Q: How does a nanobody grip a surface where exposed nonpolar side chains sit among charged ones? The target is a cytochrome P460 family protein from Oceanospirillaceae.

Target sequence: MIKIICSQSTKLACLLALLTASVLNTTYAEDLPSPAKFNTDNELILPLNYREWVQVGSNVSPNELNNGKAPFNEMRTIYMDRGAFQHWKKTGKFRKGTLLLKEVMSAERYKGLTGSGYAAGDVVAVAGMLKDSEKFANEPGNWGFFRYPKLDNSELFQKTSKQFPTGKCSGCHVSGAQDDMVFTQHYPVLTDSKGTGRVAVPVE

Starting nanobody: QLQLVESGGGLVQAGGSMRLSCAASGSIYSYIMGWHRQAPGKQRELVAAIRLGRTYYDDSVKGRFTISRDNTKNTVYLQMNSLKVEDTAVYYCARGFGWGDEDFYWGQGTQVTVSS

Co-folded model of the target and the binder:
């Protein structure tokens, strides 16, 4: 019968080694997976929790500023998936699987005590862009573009989207976007945090 | 791919009326459906648009033109009344998802000629 004898100092070293190994084994780089999921027909499924992501931008396009080229006053809210935003803060780059979603809302005119303005009304459309160097190898910046309109005569939105054809969406993004097909020049949350980790106003 | 086919154009006397139709091969319900026109030597301009329950008209056609749709036939209409010589143009049907984006689909256009 072979007995393994462990001394008191050896037992203490084993305990410390186990504790340090557990701590070291739990340190990971960015672990949040991309929320992008495709169905069996290769259609991108709209992630229904996107309002819980990072809101990286908002803008309004009133007709009065567009000489009739924006016939409806519309507002937009842009959400970026949390894992992609964590990566962007650290590196200044969009990782594979980065998903941006844009809600398009009616912009409702109002008069208030502090003056006239616009407020968000109903969502009229949802759009997406996804970065994937494998799925979109032949697309500029490896971005695919997606659309989720309302179903006919319904308040329900289309749940999945096929990729839009090459060139339909990418042309304006190539010519107008500051960073890798994204209009980051209009999104202070992205410009401030790019490779810096700054996610709030600067304070003393 | 979505196809848009305009019809109903032609020659009409000033003061007359004309109805244009645009048949889509797919849904129009929540999209921006629009009529644009291009007169000789001019840039293409938006004339009227409809999305869900909202309509838009250029000032030059307000009170004279009416945009409408039939979602069961995927068809958009432009009723043009009190036509003027200045309304002479090629009229194009368009479908867009969001305003100012690149996913607009265009029809081939239909000529409207208003004679004095």

A: It has to cover the nonpolar patches without burying charges that lack partners. All structures and outcomes here reflect computed predictions rather than experiments. Numbering is sequential along each chain, not by an antibody scheme. Each round compares binder substitutions with the baseline, the best design so far.

Q: Does the T55I/W99Y variant show enhanced affinity over the starting design?

A: No, predicted affinity is comparable, so the baseline stays. Binder position 55 only grazes target F72 either way. Binder W99 lies against target K69, A70 and P71 and hydrogen-bonds to the K69 backbone. Tyrosine meets target S61, A70 and R76 and bonds to N66, perhaps an even trade.

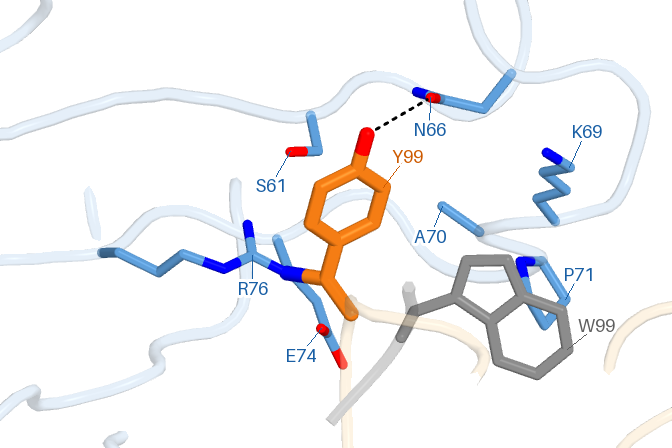
W99Y near target N66, K69, A70 and R76, with the old side chain gray, the new one orange and target residues blue. In every panel, a dashed line is a polar contact in that particular model; the text follows the consensus of the predictions, so the two can differ.

Q: Is binding worse or better with T55G/Y56F?

A: Worse, by prediction. Binder Y56 rests on target P71 and F72, which T55 brushes, but the variant cannot be placed reliably. Glycine may loosen CDR2, or the missing tyrosine hydroxyl may matter.

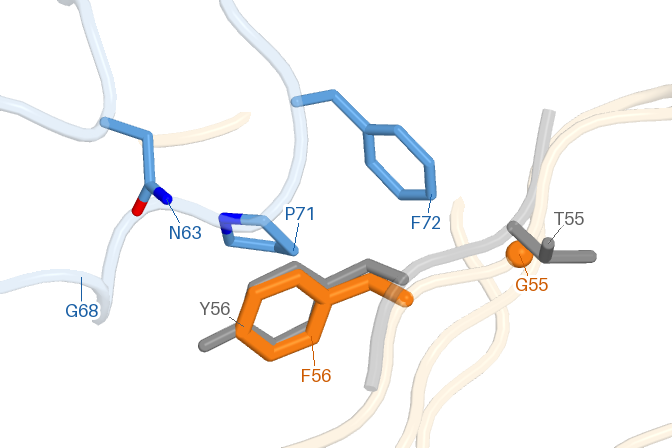
T55G/Y56F with target N63, G68, P71 and F72.

Q: Assess whether Y31S/F97P damages binding.

A: It does; predicted binding suffers. Binder F97 covers target A125, V126, A127, R147, Y148 and P149, and binder Y31 also meets that proline. The variant's placement is uncertain, but removing both rings plausibly uncovers this patch.

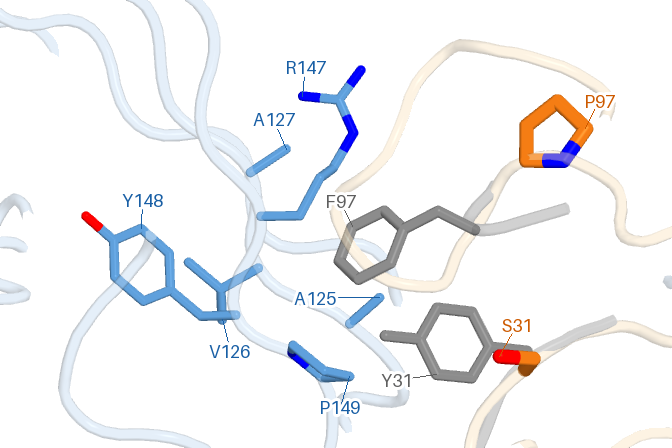
Y31S/F97P laid onto the earlier pose, with target A125 to A127 and R147 to P149.

Q: Is G98S/Y105D predicted to be the better binder here?

A: Yes, predicted far better, and it becomes the baseline. Binder S98 reaches target V104, where glycine has no lasting contact. Binder D105 forms a salt bridge to target K168, which tyrosine simply leans on. Binder E102 also pairs with target R147 and leaves C172, while binder L52 leaves target K150. Either substitution could supply the gain.

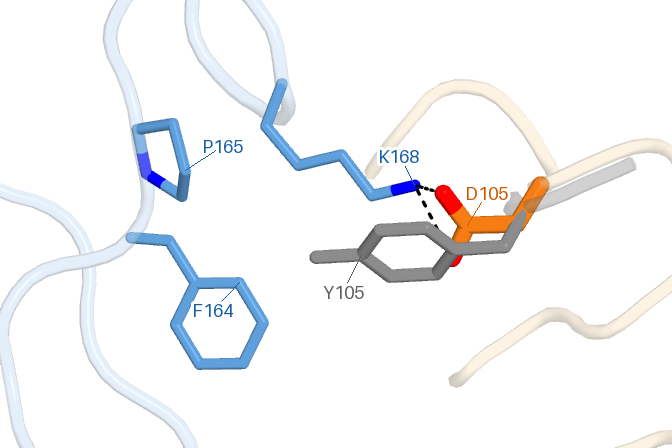
Y105D with target F164, P165 and K168.

Q: Might R51Y/G100V be expected to bind more poorly?

A: Yes, poorer binding is expected. Binder Y51 keeps arginine's contacts with target F72 and V124 but loses the salt bridge to E74, a plausible cost. Binder position 100 goes from grazing target C172 to meeting S61, and binder W99 loses a backbone hydrogen bond with target R76.

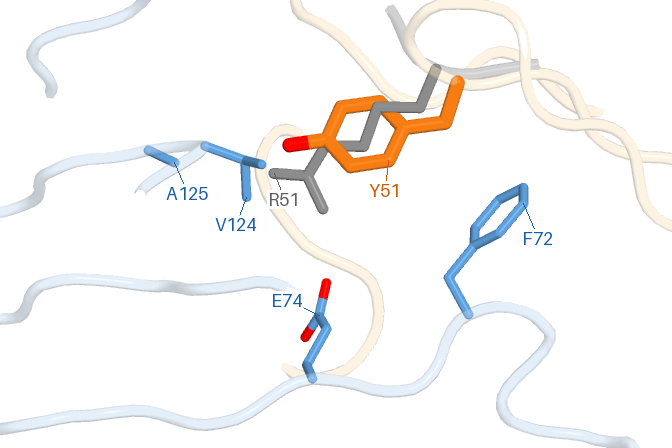
R51Y with target F72, E74 and V124.

Q: Should I prioritize Y31V/D105W when choosing which binders to make?

A: No, deprioritize it; predicted binding falls sharply. Valine removes the ring beside target P149, and tryptophan cannot form the salt bridge to target K168. No dependable arrangement emerges to show which matters more.

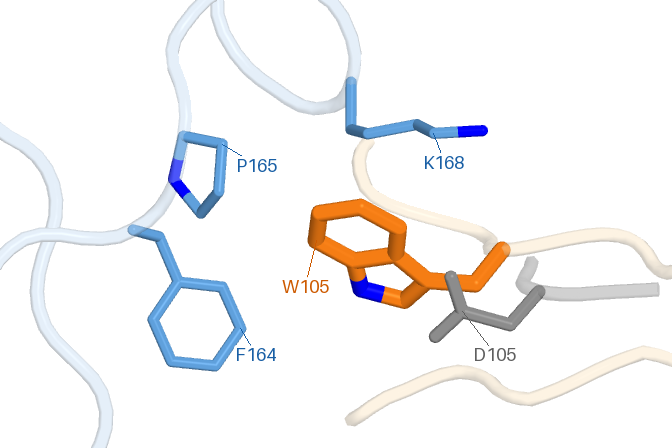
D105W with target F164, P165 and K168.

Q: Does Y56R/R95Y show enhanced affinity over the baseline?

A: No, predicted affinity is greatly diminished, and the binding geometry is unclear. In the baseline, binder Y56 covers target P71 and F72 and hydrogen-bonds to the G68 backbone. Binder R95 sits near the like charge of target R147, so replacing it might ease repulsion, but any such relief seems outweighed.

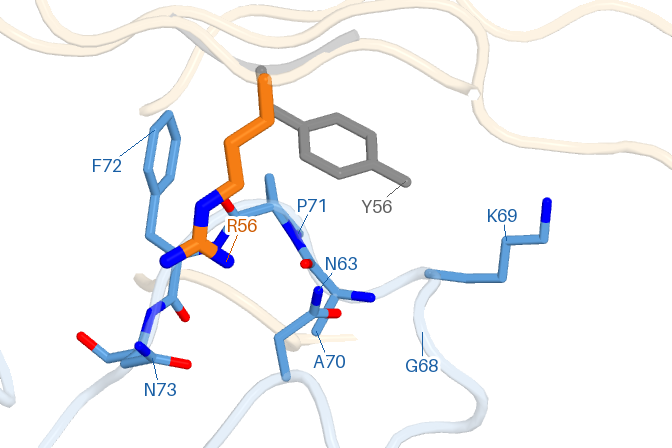
Y56R laid onto the earlier pose, with target G68, P71 and F72.

Q: Is binding worse or better with R51Y/R54H?

A: Worse, as modelled. Both new rings still touch target F72, but the salt bridges from binder R51 to target E74 and binder R54 to target E108 disappear. Both rounds containing R51Y fall behind, suggesting that its charge matters, though neither isolates it.

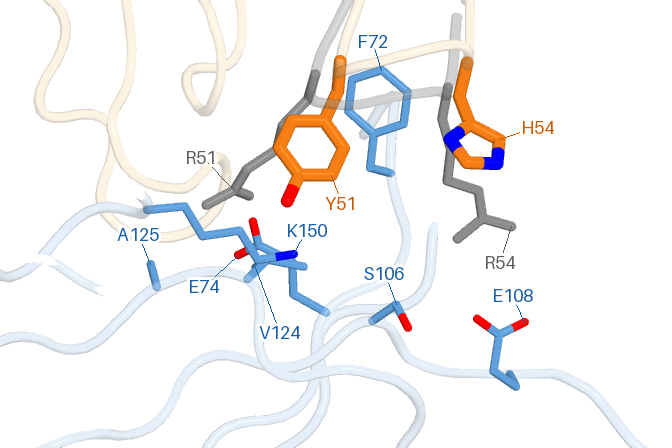
R51Y/R54H with target F72, E74, E108 and V124.

Q: Assess whether T55G/D101Y damages binding.

A: It does; computed binding suffers. Binder position 101 exchanges a salt bridge with target K102 for a hydrogen bond and packing, probably a poorer match for lysine. Binder positions 55 and 54 lose touch with target F72, and binder L52 with target V124, consistent with glycine unsettling CDR2.

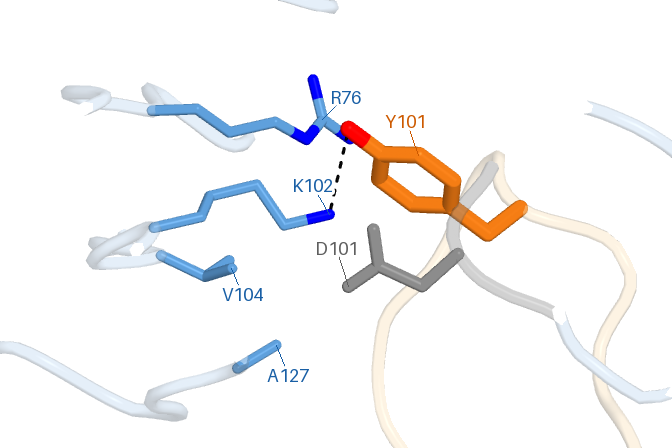
D101Y with target R76, K102 and V104.

Q: Is S30E/A49I predicted to be the better binder?

A: No, predicted far worse, with no trustworthy placement. Binder S30 hydrogen-bonds to the backbone of target K150, and binder A49 fits against target P71 and F72. Larger side chains may lack room at either spot.

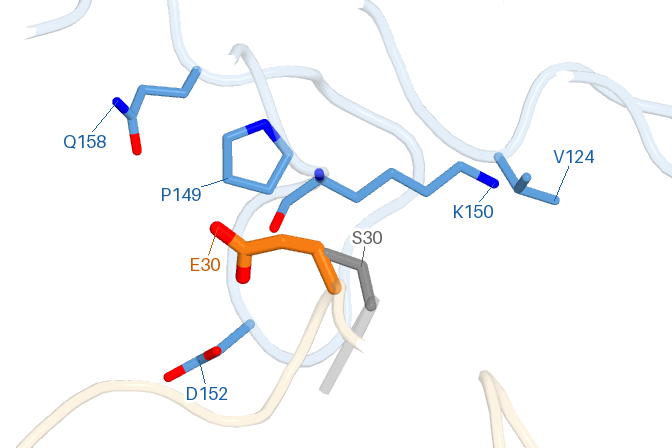
S30E laid onto the earlier pose, with target P149, K150 and D152.

Q: Might G96Q/W99F be expected to bind more poorly?

A: No; it is expected to bind better and becomes the baseline. Binder position 96 has no persistent target contact before or after. Binder W99 lies on target A70 and P71, whereas F99 nestles among target S61, N66, K69 and A70, keeping its backbone bond with E74 but not R76. The smaller ring may fit better, though glutamine could also reshape the loop. Binder D103 takes over from E102 in pairing with target R147.

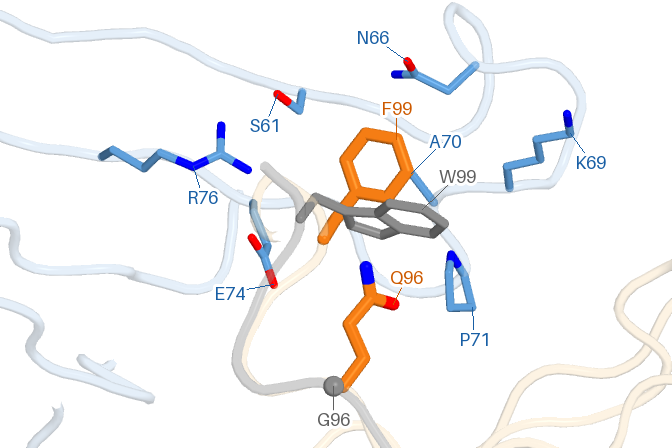
G96Q/W99F with target S61, N66, K69, A70 and E74.

Q: Should I prioritize S98G/F99Y?

A: No; predicted binding falls steeply. Glycine gives up target V104. Tyrosine leaves phenylalanine's site for target E74 and R76, hydrogen-bonding to the former. Binder F97 also loses target A125, V126 and Y148 while gaining F164, which suggests a wider shift of CDR3.

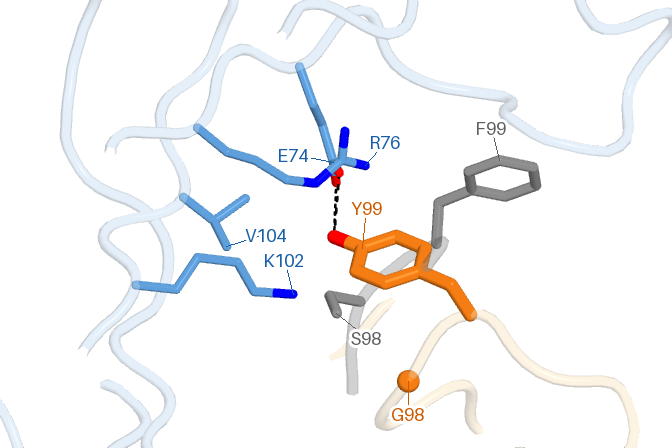
S98G/F99Y with the old binder laid onto the new pose, beside target E74, R76 and V104.

Q: Does F97L/F99Y show enhanced affinity over the baseline?

A: No, modelled affinity is much diminished. Binder L97 keeps target A125 and R147 but loses V126, Y148 and P149. Binder Y99 retains phenylalanine's contacts and adds hydrogen bonds with target N66 and R76. That points toward the leucine, although F99Y shares in both this drop and the previous one.

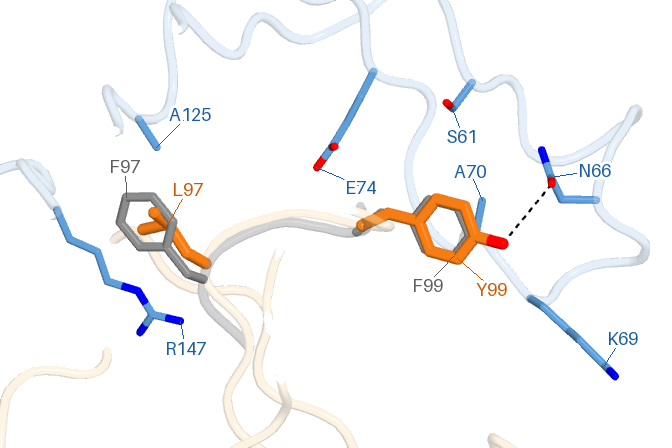
F97L/F99Y with target S61, N66, A125 and R147.

Q: Is binding worse or better with Y29W/D105Y?

A: Better, by prediction, and this is the new baseline. Binder W29 keeps tyrosine's contacts with target D152 and N153, adds K150, and hydrogen-bonds to the backbones of L151 and S154. The larger ring may suit that loop. Binder position 105 returns to tyrosine, resting against target K168, so the salt bridge there appears dispensable.

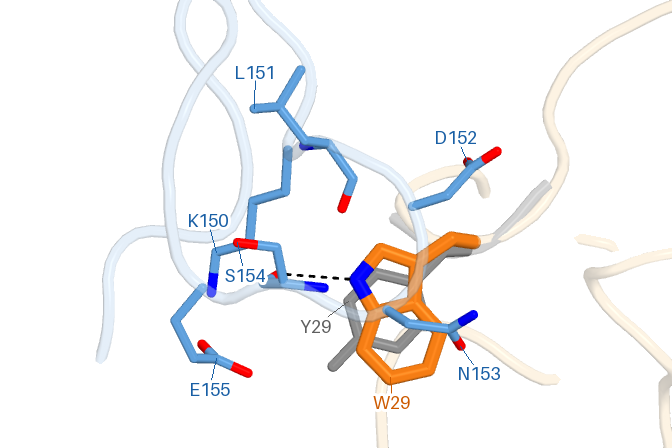
Y29W with the target segment from K150 to E155.

Q: Assess whether S30D/Y56P damages binding.

A: It does; predicted binding suffers badly, and the complex has no reliable geometry. Aspartate cannot donate serine's hydrogen bond to the target K150 backbone. Proline removes the ring over target P71 and F72 and may distort CDR2.

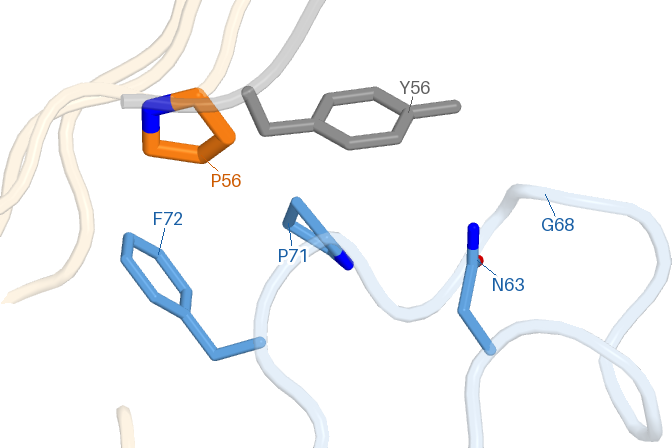
Y56P with target G68, P71 and F72.

Q: Is I32L/F104R predicted to be the better binder?

A: No, predicted worse. Binder L32 keeps target F72 and adds P71, so its contacts don't explain the decline. Binder F104 has a backbone hydrogen bond with target K168, which arginine only skims, perhaps because the positive charges repel.

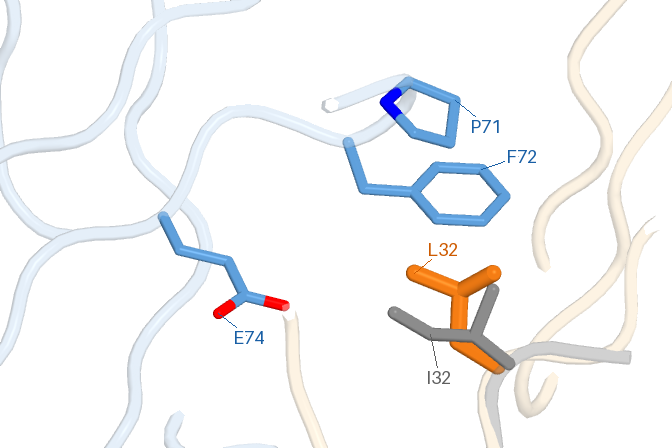
I32L with target P71, F72 and E74.

Q: Might I50H/E102Y be expected to bind more poorly?

A: Yes, poorer binding is expected. Binder position 50 hardly reaches target F72 in either form. Binder E102 meets target C169 and C172, while tyrosine keeps only C172. Binder W29 also loses its contact with target K150 and its bond to L151, so part of the cost may be indirect.

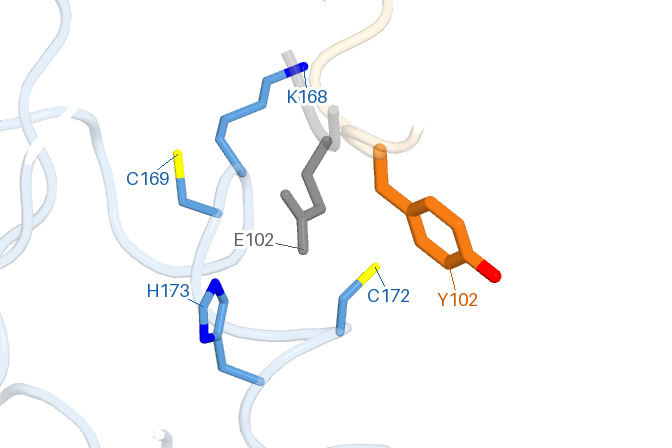
E102Y with target K168, C169, C172 and H173.

Q: Which design ranks highest overall?

A: The one carrying Y29W/G96Q/G98S/W99F, with position 105 back at tyrosine. It is predicted to bind far better than the start, and its interface is modelled with confidence.

Its sequence: QLQLVESGGGLVQAGGSMRLSCAASGSIWSYIMGWHRQAPGKQRELVAAIRLGRTYYDDSVKGRFTISRDNTKNTVYLQMNSLKVEDTAVYYCARQFSFGDEDFYWGQGTQVTVSS

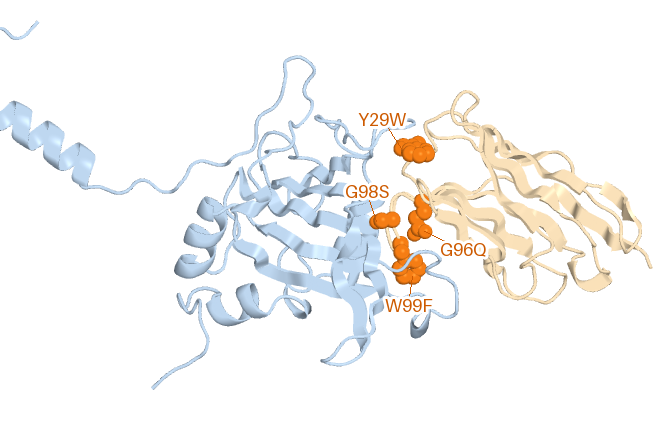
The whole complex, with the target pale blue, the binder pale orange and the Y29W/G96Q/G98S/W99F side chains as orange spheres.

Q: What does this target want from a binder?

A: The predictions favor aromatic rings at separate sites: binder F97 across target A125 to A127 and R147 to P149, binder F99 beside target S61 and A70, binder W29 along the target loop from K150 to S154, and binder Y56 on target P71 and F72. Around these they favor small residues at binder positions 30, 49 and 98, with serine at 98 reaching target V104. They also favor binder arginines at 51 and 54 facing target E74 and E108, and CDR3 acids near target K102 and R147. Binder position 105 accepts tyrosine or aspartate.

They disfavor variants that remove the rings at binder 31, 56 or 97, enlarge 30 or 49, put glycine at 55 or arginine at 104, or replace those charged partners with rings. Because the substitutions come in pairs, each preference at a single position remains an inference.